# Fitting a helical minibinder to a Streptomyces DUF317 protein

This site on a DUF317 domain-containing protein from Streptomyces poses a problem of mixed chemistry. Its loops present a tryptophan and several aliphatic side chains among histidines and arginines, so a binder has to cover oily surface without stranding polar groups away from water.

Target sequence: MQDPRPVDLAARPDLAAALDAVNRDLAATLPEAGPMRLMWTPSDDEDIPDQYHAALPDDRWHAGVQDPDAACIAEAAQETVQAVLWHVWPVRLEHRTGVHARAEADERAVWWCRVGEGHVLCEVGELAQTLPGKQRRALRRKERRREG

Starting minibinder, 74 residues: SEEERERRQFEELRRILERLRRTRSPKTAQELRAAFLRFVHDNDIDLEKLAREVSDDPDLKELGEEYIKEVERQ

In silico complex, binder last:
């Protein structure tokens, strides 16, 4: 087993986009947890796939994924936040349950709520649009102060 | 019945929390947290009801209260 290495995001724009979307969601809803980095561990054994994981800024992580797509990256980030930080994320407030990362047929990743017959909440990266107006106004005030 | 399924689910979660309280290993603690939240997630357990059912457990009570605080902040 080799040491983990940063993913070459220039060579993998699909993974770069997935990581950026996850980090947008963290910035909007749990800013103290991110930004995350994407790492991979090459396998020397043809029977053992390469492993990818999302790491906190201090390099802690939990659970890797194989052959990642955008939904797998979102799930890996979710598992790291929950296992390392002991924090349910993301949370669907109206249903008081966690949400699930899911791949759509076009490989887009969405946050999925399973309550009732199930439905898409939003695309991964778009959690901010699910926040109530009070939170959005507070975020805009904070951004203006930081810039000003 | 759904009542029996839910009771078994909460008993399993309490068992995981008891192990979590007893361990002094950070690695084992992380594995138990992952197991706990994966079980909650895979079974779509209501976090508010979970907090009420396990209010005697400081670790689970804190998780449930954090969820409730986040709801009220919205």
């Amino acid at each position: 087993m080799q040491d983990p290495r940063p993913v070459d995001l220039a060579a993998r724009p699909d993974l770069a986009a997935a990581l950026d979307a996850v980090n947008r969601d963290l910035a909007a809803t749990l800013p103290e947890a991110g930004p995350m980095r994407l790492m991979w561990t090459p396998s020397d054994d043809e029977d053992i796939p390469d492993q990818y994981h999302a790491a906190l800024p201090d390099d802690r992580w939990h659970a890797g994924v194989q052959d990642p797509d955008a939904a797998c990256i979102a799930e890996a980030a979710q598992e790291t936040v929950q296992a390392v930080l002991w924090h349910v994320w993301p949370v669907r407030l109206e249903h008081r349950t966690g949400v699930h990362a899911r791949a759509e047929a076009d490989e887009r990743a969405v946050w999925w709520c399973r309550v009732g017959e199930g439905h898409v909440l939003c695309e991964v990266g778009e959690l901010a649009q699910t926040l109530p107006g009070k939170q959005r106004r507070a975020l805009r005030r904070k951004e203006r102060r930081r810039e000003g | 019945s759904e009542e029996e399924r839910e009771r078994r689910q909460f008993e399993e979660l309490r068992r995981i929390l008891e192990r979590l309280r007893r361990t002094r290993s950070p690695k084992t603690a992380q594995e138990l947290r992952a197991a706990f939240l994966r079980f909650v997630h895979d079974n779509d357990i209501d976090l508010e009801k979970l907090a009420r059912e396990v209010s005697d457990d400081p670790d689970l009570k804190e998780l449930g209260e954090e969820y409730i605080k986040e709801v009220e902040r919205q």

Every structure and outcome here reflects a computational picture of the interface, and none comes from an experiment.

At the start, binder helix 2 runs from target His62 past Trp86 to His100, while helices 3 and 4 meet the loop carrying target Val88 and Arg96. Each design is made from, and compared with, the parent sequence, meaning the best one so far.

## Helix 2 and its flanking contacts

Q: What follows from combining Phe36Val in helix 2, Asp44Thr in the next loop and Leu63Tyr in helix 4?

A: The combination is predicted to be strongly deleterious. In the parent sequence, Phe36 and Leu63 rest against target Trp86, while Asp44 hydrogen-bonds to target His100 and forms a salt bridge with Arg114. The mutant cannot be placed reliably on the target. Altered packing around the tryptophan and loss of the negative charge are both plausible causes.

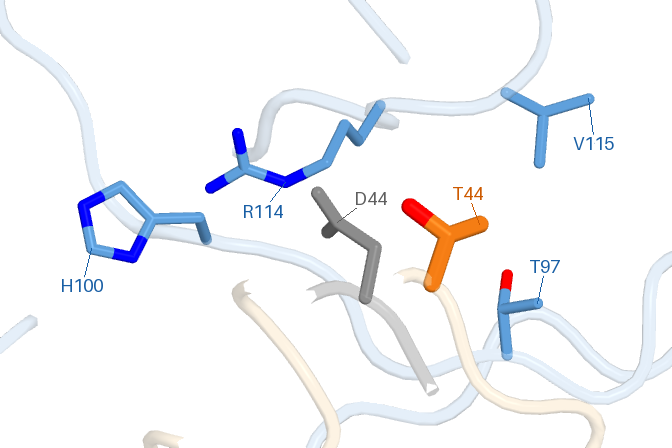
Asp44Thr near target His100 and Arg114, with the old side chain in gray, the new one in orange and target residues in blue. Here and below, any dashes link polar atoms that lie close in one sampled model; some don't hold up in repeat predictions, and the text doesn't count them.

Q: How does a design with Arg38His in helix 2, Asp46Gln in the loop and Tyr67Ala in helix 4 fare?

A: It is predicted to be neutral, and the parent sequence stays. His38 gives up the salt bridge to target Glu79, and Gln46 only grazes target Arg96, against which Asp46 packs. Ala67 trades the tyrosine's contacts with target Val91 and Arg96 for contact with Trp86 and a backbone hydrogen bond to Val88. Binder Leu47 and Glu70 now cover target Val91, which may offset the losses.

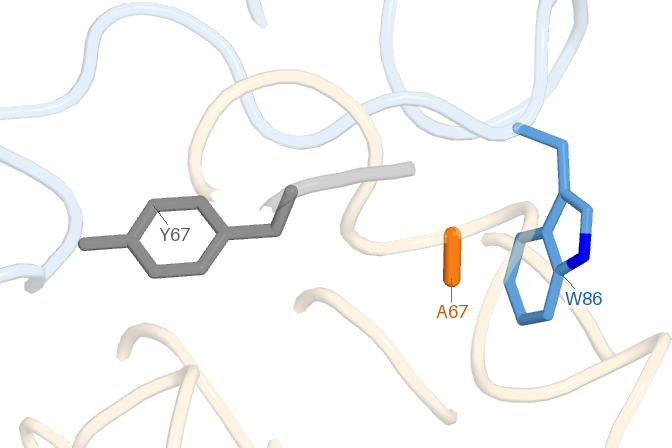
Tyr67Ala and target Trp86, with the old binder laid onto the new pose.

Q: What is the effect of Leu20Arg in helix 1 with Arg33Met and His41Asn in helix 2?

A: A strongly deleterious effect is predicted, and no dependable binding mode emerges. In the parent sequence, Leu20 and Arg33 both touch target Trp86, and His41 hydrogen-bonds to target His100 and the Val99 backbone. Putting a charge where leucine meets the tryptophan could be costly, but any of the three mutations may contribute.

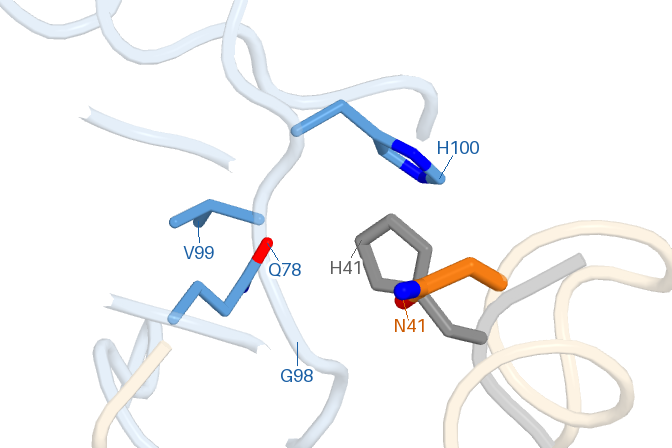
His41Asn near target Gln78, Gly98, Val99 and His100, with the variant laid onto the earlier design's pose.

## From helix 2 into helix 3

Q: What happens with Ala34Met in helix 2 and Asp46Tyr in the loop?

A: This pair is predicted to be strongly deleterious. Ala34 lies against target His62 and Asp46 against target Arg96, and with both enlarged the binder's position becomes uncertain. Methionine may not fit where a methyl group sits, although the tyrosine could also be responsible.

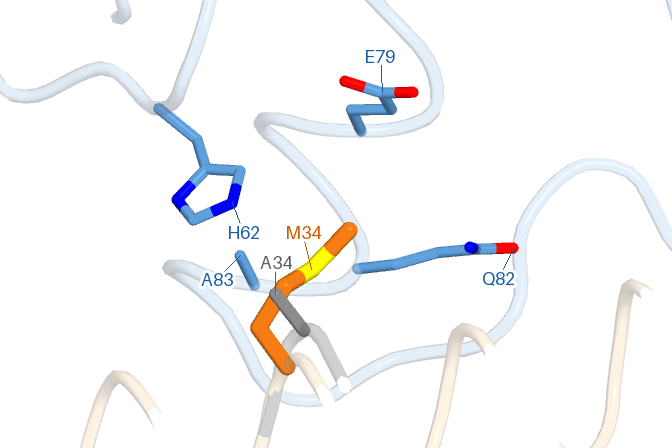
Ala34Met with target His62, Glu79, Gln82 and Ala83.

Q: What does Asp42Gly, near the end of helix 2, do by itself?

A: The mutation is predicted to be highly deleterious. Asp42 only brushes target Arg114, so its contacts do not explain why the mutant lacks a well-defined complex. Glycine may loosen the end of the helix, or a negative charge near the arginine may matter even without close contact.

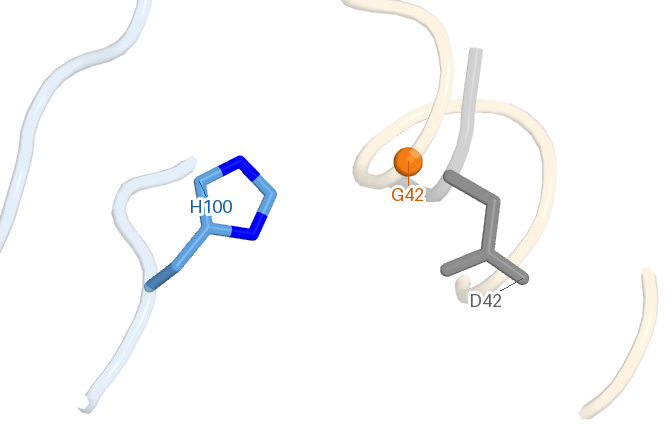
Asp42Gly with target His100.

Q: How do Gln30Met in helix 2 and Asp44Glu in the loop work out together?

A: Together they are predicted to be strongly deleterious, leaving no trustworthy placement. Gln30 hydrogen-bonds to target His62 and the Trp61 backbone while touching Ala83 and Val84. Methionine offers similar bulk but cannot reproduce the amide's bonds. Glutamate keeps the charge of Asp44, yet its extra length may misalign it with target His100 and Arg114. The two effects cannot be separated.

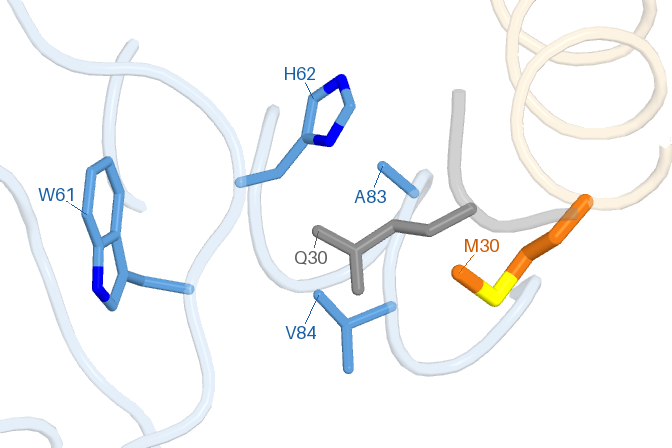
Gln30Met among target Trp61, His62, Ala83 and Val84.

Q: What is expected of Leu47Asp in helix 3?

A: It is predicted to be strongly deleterious. Leu47 leans on target Val88 and shares a backbone hydrogen bond with target Arg96, whereas the mutant has no reliable docking position. A carboxylate is costly to strip of water, which probably makes it a poor partner for the oily valine.

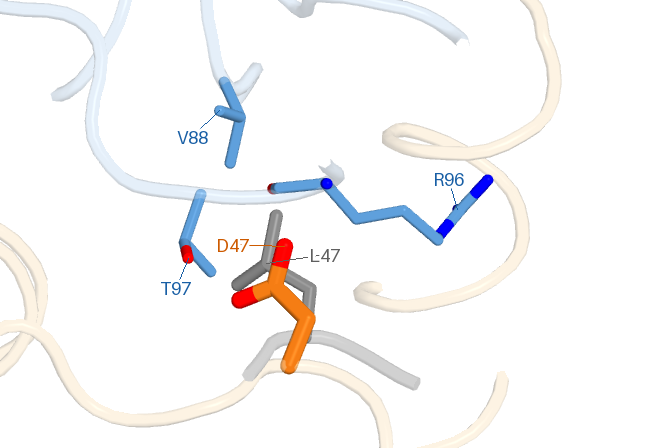
Leu47Asp beside target Val88, Arg96 and Thr97.

## Around target His62 and Val88

Q: How does Ala34Gly in helix 2 compare with the parent sequence?

A: This mutation is predicted to be beneficial, and Gly34 is carried forward. Alanine presses against target His62, while glycine makes only faint contact with His62 and Ala83. Glycine usually destabilizes a helix, so the gain suggests that space is tight enough here to make removing a methyl group worthwhile.

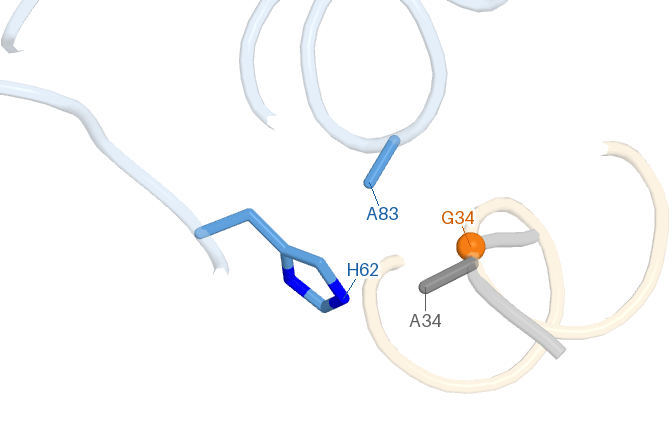
Ala34Gly next to target His62 and Ala83.

Q: What comes of adding Glu31Arg in helix 2, Ile45Val in the loop and Leu47Lys in helix 3?

A: The set is predicted to be strongly deleterious, with no clear arrangement of the two proteins. In the parent sequence, Glu31 skims target His62 and Ile45 skims target Arg96 and Thr97, but Leu47 is seated against target Val88, Arg96 and Thr97. Lysine is the likeliest culprit, since it brings positive charge beside a valine and an arginine, though this design does not isolate it.

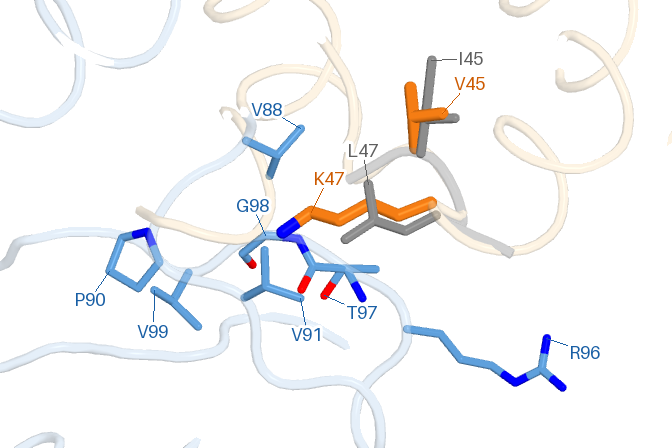
Leu47Lys and Ile45Val near target Val88, Val91, Arg96 and Thr97, with the variant laid onto the earlier design's pose.

Q: What about Glu31His and Gly34Phe, both in helix 2?

A: A strongly deleterious result is predicted. Both original residues lie just within reach of target His62, and the mutant cannot be positioned with confidence. Crowding by the phenylalanine ring would fit the results with methionine and glycine at position 34, although each bulky residue arrives with a second mutation.

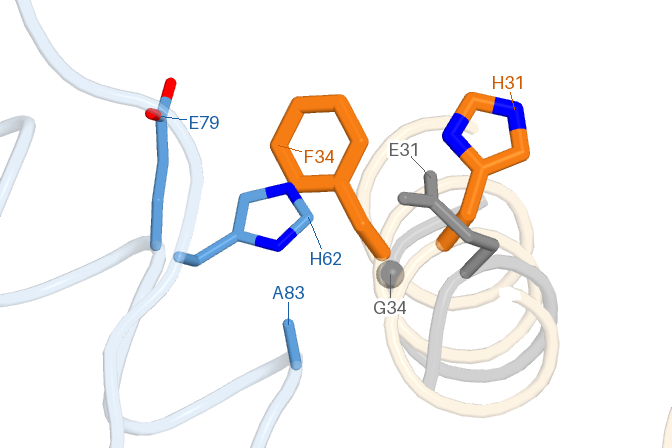
Gly34Phe and Glu31His with target His62, Glu79 and Ala83.

## Around target Gln82 and His100

Q: How does the design respond to His41Thr in helix 2 and Asp46Asn in the loop?

A: The pair is predicted to be beneficial, and both join Gly34 in the parent sequence. Thr41 gives up the histidine's contacts with target Val99, but it hydrogen-bonds to target Gln82, touches Gly98 and bonds to His100 through its own backbone. Asn46 loses the aspartate's salt bridge to target Arg96. Meanwhile, binder Leu37 gains target His87 and Val88, and binder Arg38 bonds to target Gln78. The smaller threonine may let helix 2 settle closer, but the credit belongs to the pair.

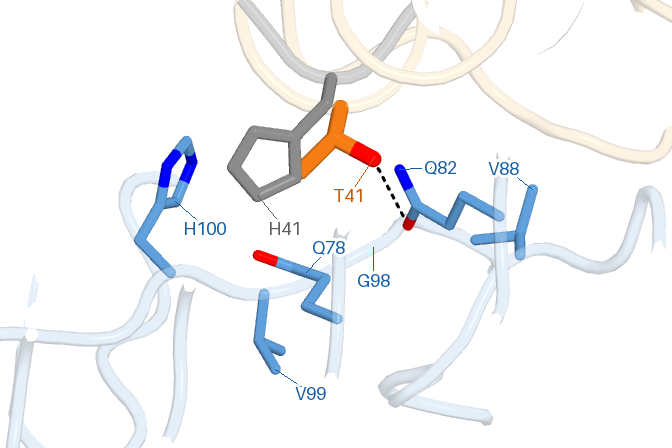
His41Thr with target Gln78, Gln82, Gly98 and His100.

Q: What is the consequence of Leu37Ala in helix 2?

A: It is predicted to be neutral, so Leu37 remains. The leucine touches target Gln82, Trp86, His87 and Val88, while alanine reaches only Gln82. Binder Thr41 also loses its bond to that glutamine. A new contact between binder Leu17 and target Trp86 may compensate, and a well-connected side chain evidently need not be essential.

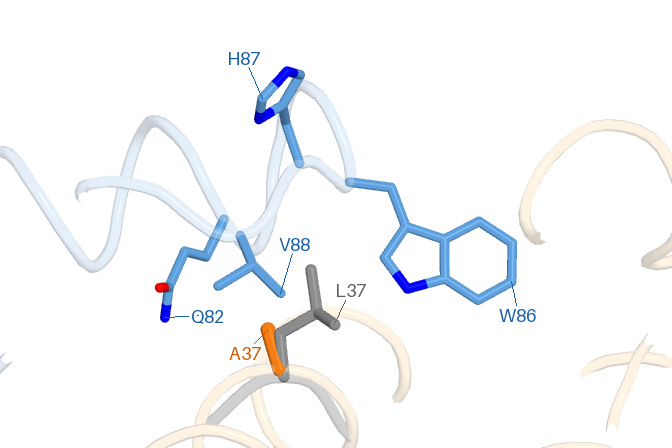
Leu37Ala facing target Gln82, Trp86, His87 and Val88.

Q: Where does a design with Asp42Glu in helix 2 and Tyr67Ala in helix 4 stand?

A: These mutations are predicted to be neutral and are not kept. Glu42 makes the same backbone hydrogen bond to target Arg114 that Asp42 now makes, and unlike glycine it preserves both charge and helical character. Ala67 loses the tyrosine's bond to the backbone of target Val88 and finds no lasting partner, which suggests that the ring is dispensable.

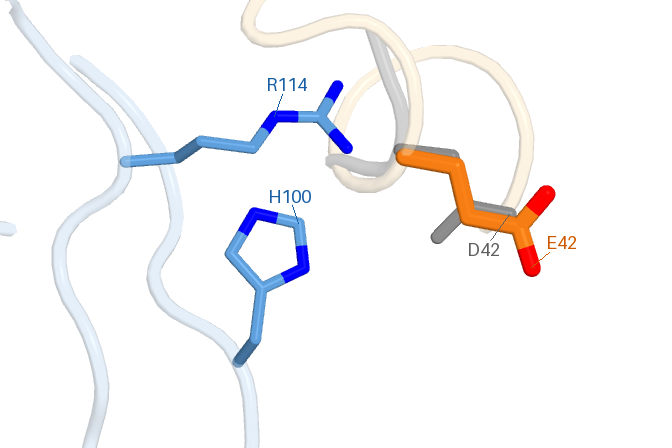
Asp42Glu near target His100 and Arg114.

Q: What do the adjacent helix 2 mutations Phe36Leu and Leu37Tyr do?

A: They are predicted to be strongly deleterious. Leu36 still meets target Trp86, and Tyr37 keeps the leucine's partners except target His87. Nearby, however, binder Arg38 loses its bond to target Gln78, and binder Thr41 loses its bond to target Gln82 and its contact with Gly98. The tyrosine may wedge helix 2 out of place, or the phenylalanine may be missed. New links from binder Arg73 to target Glu32 and His87 do not make up the difference.

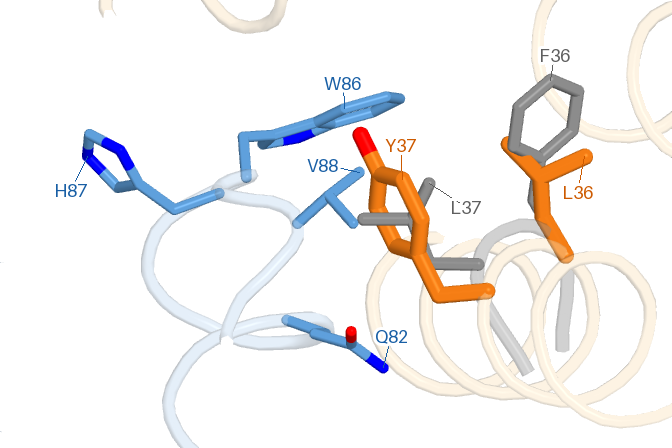
Leu37Tyr and Phe36Leu with target Gln82, Trp86, His87 and Val88.

## Helix 4 and target Trp86

Q: What results from Asp59Met, Leu60Val and Tyr67Leu, all in helix 4?

A: This combination is predicted to be strongly beneficial, and all three enter the parent sequence. Asp59 hardly reaches target Trp86, whereas Met59 lies against it and adds a hydrogen bond from its backbone. Val60 drops the leucine's contact with that tryptophan. Leu67 exchanges the tyrosine's bond to target Val88 for packing against Arg96, and binder Thr41 loses its bond to target Gln82. Replacing a carboxylate with a flexible nonpolar chain beside the indole ring plausibly drives the gain, but no design tests it alone.

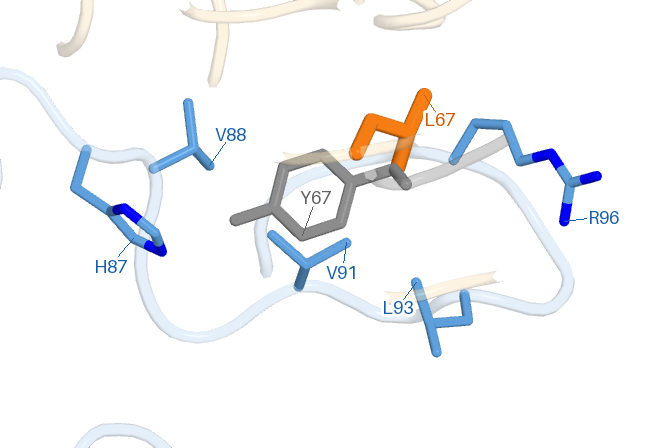
Tyr67Leu near target Val88, Val91, Leu93 and Arg96.

Q: How do Leu37Ser in helix 2 and Glu62Val in helix 4 affect the design?

A: Their effect is predicted to be strongly deleterious, and neither is kept. In the parent sequence both positions contact target Trp86, with Leu37 also meeting Gln82, His87 and Val88. The mutant yields no convincing complex. Because alanine is tolerated at position 37, lost bulk alone is an unlikely cause. Serine's polarity, the loss of the glutamate, or the weak helix preference of both new residues could be responsible.

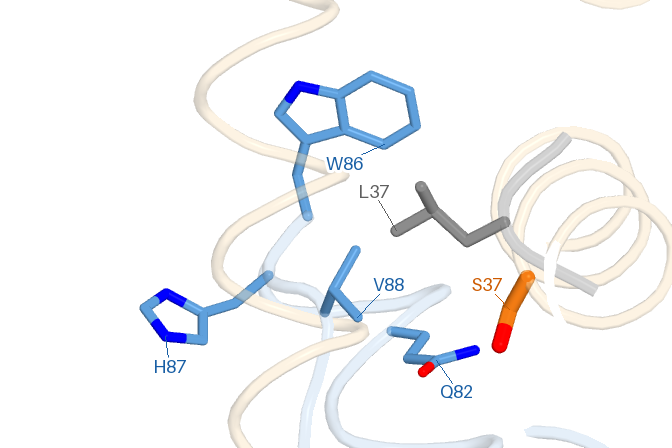
Leu37Ser with target Gln82, Trp86, His87 and Val88, with the variant laid onto the earlier design's pose.

## The whole interface

The best design overall carries Ala34Gly, His41Thr, Asp46Asn, Asp59Met, Leu60Val and Tyr67Leu. Relative to the start, this set is predicted to be strongly beneficial, and its interface is modelled with confidence.

Final sequence: SEEERERRQFEELRRILERLRRTRSPKTAQELRGAFLRFVTDNDINLEKLAREVSDDPMVKELGEELIKEVERQ

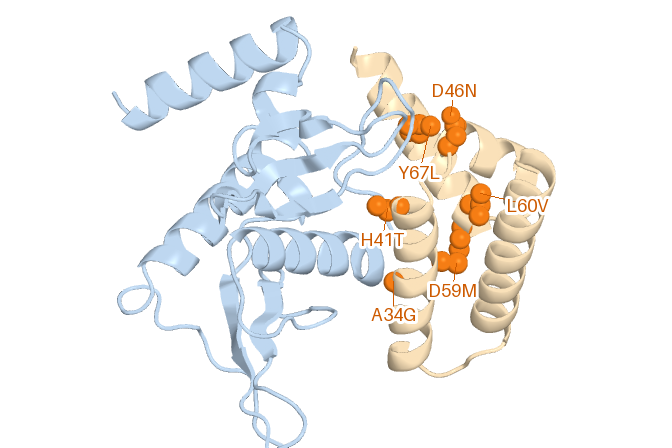
The whole final complex, with the target in pale blue, the binder in pale orange and the side chains that differ from the start as orange spheres.

The predictions favor a binder that surrounds target Trp86 with nonpolar surface. Binder Phe36, Leu37, Met59 and Leu63 supply it, with Arg33 and Glu62 also packing there. Binder position 47 calls for a hydrophobic residue such as leucine against target Val88. Small size is favored at binder position 34, where glycine does best opposite target His62, and threonine at 41 does well when paired with asparagine at 46.

Around this core, the favored design keeps its polar anchors: binder Gln30 bonded to target Trp61 and His62, and binder Asp44 to target His100 and Arg114. Binder positions 38 and 67 appear more forgiving, and position 42 accepts either acidic residue.

The predictions argue most directly against aspartate at binder position 47 and glycine at 42. With less certainty, because other mutations accompany them, they also disfavor lysine at 47, bulky residues at 34, smaller replacements for Phe36, and tyrosine or serine at 37.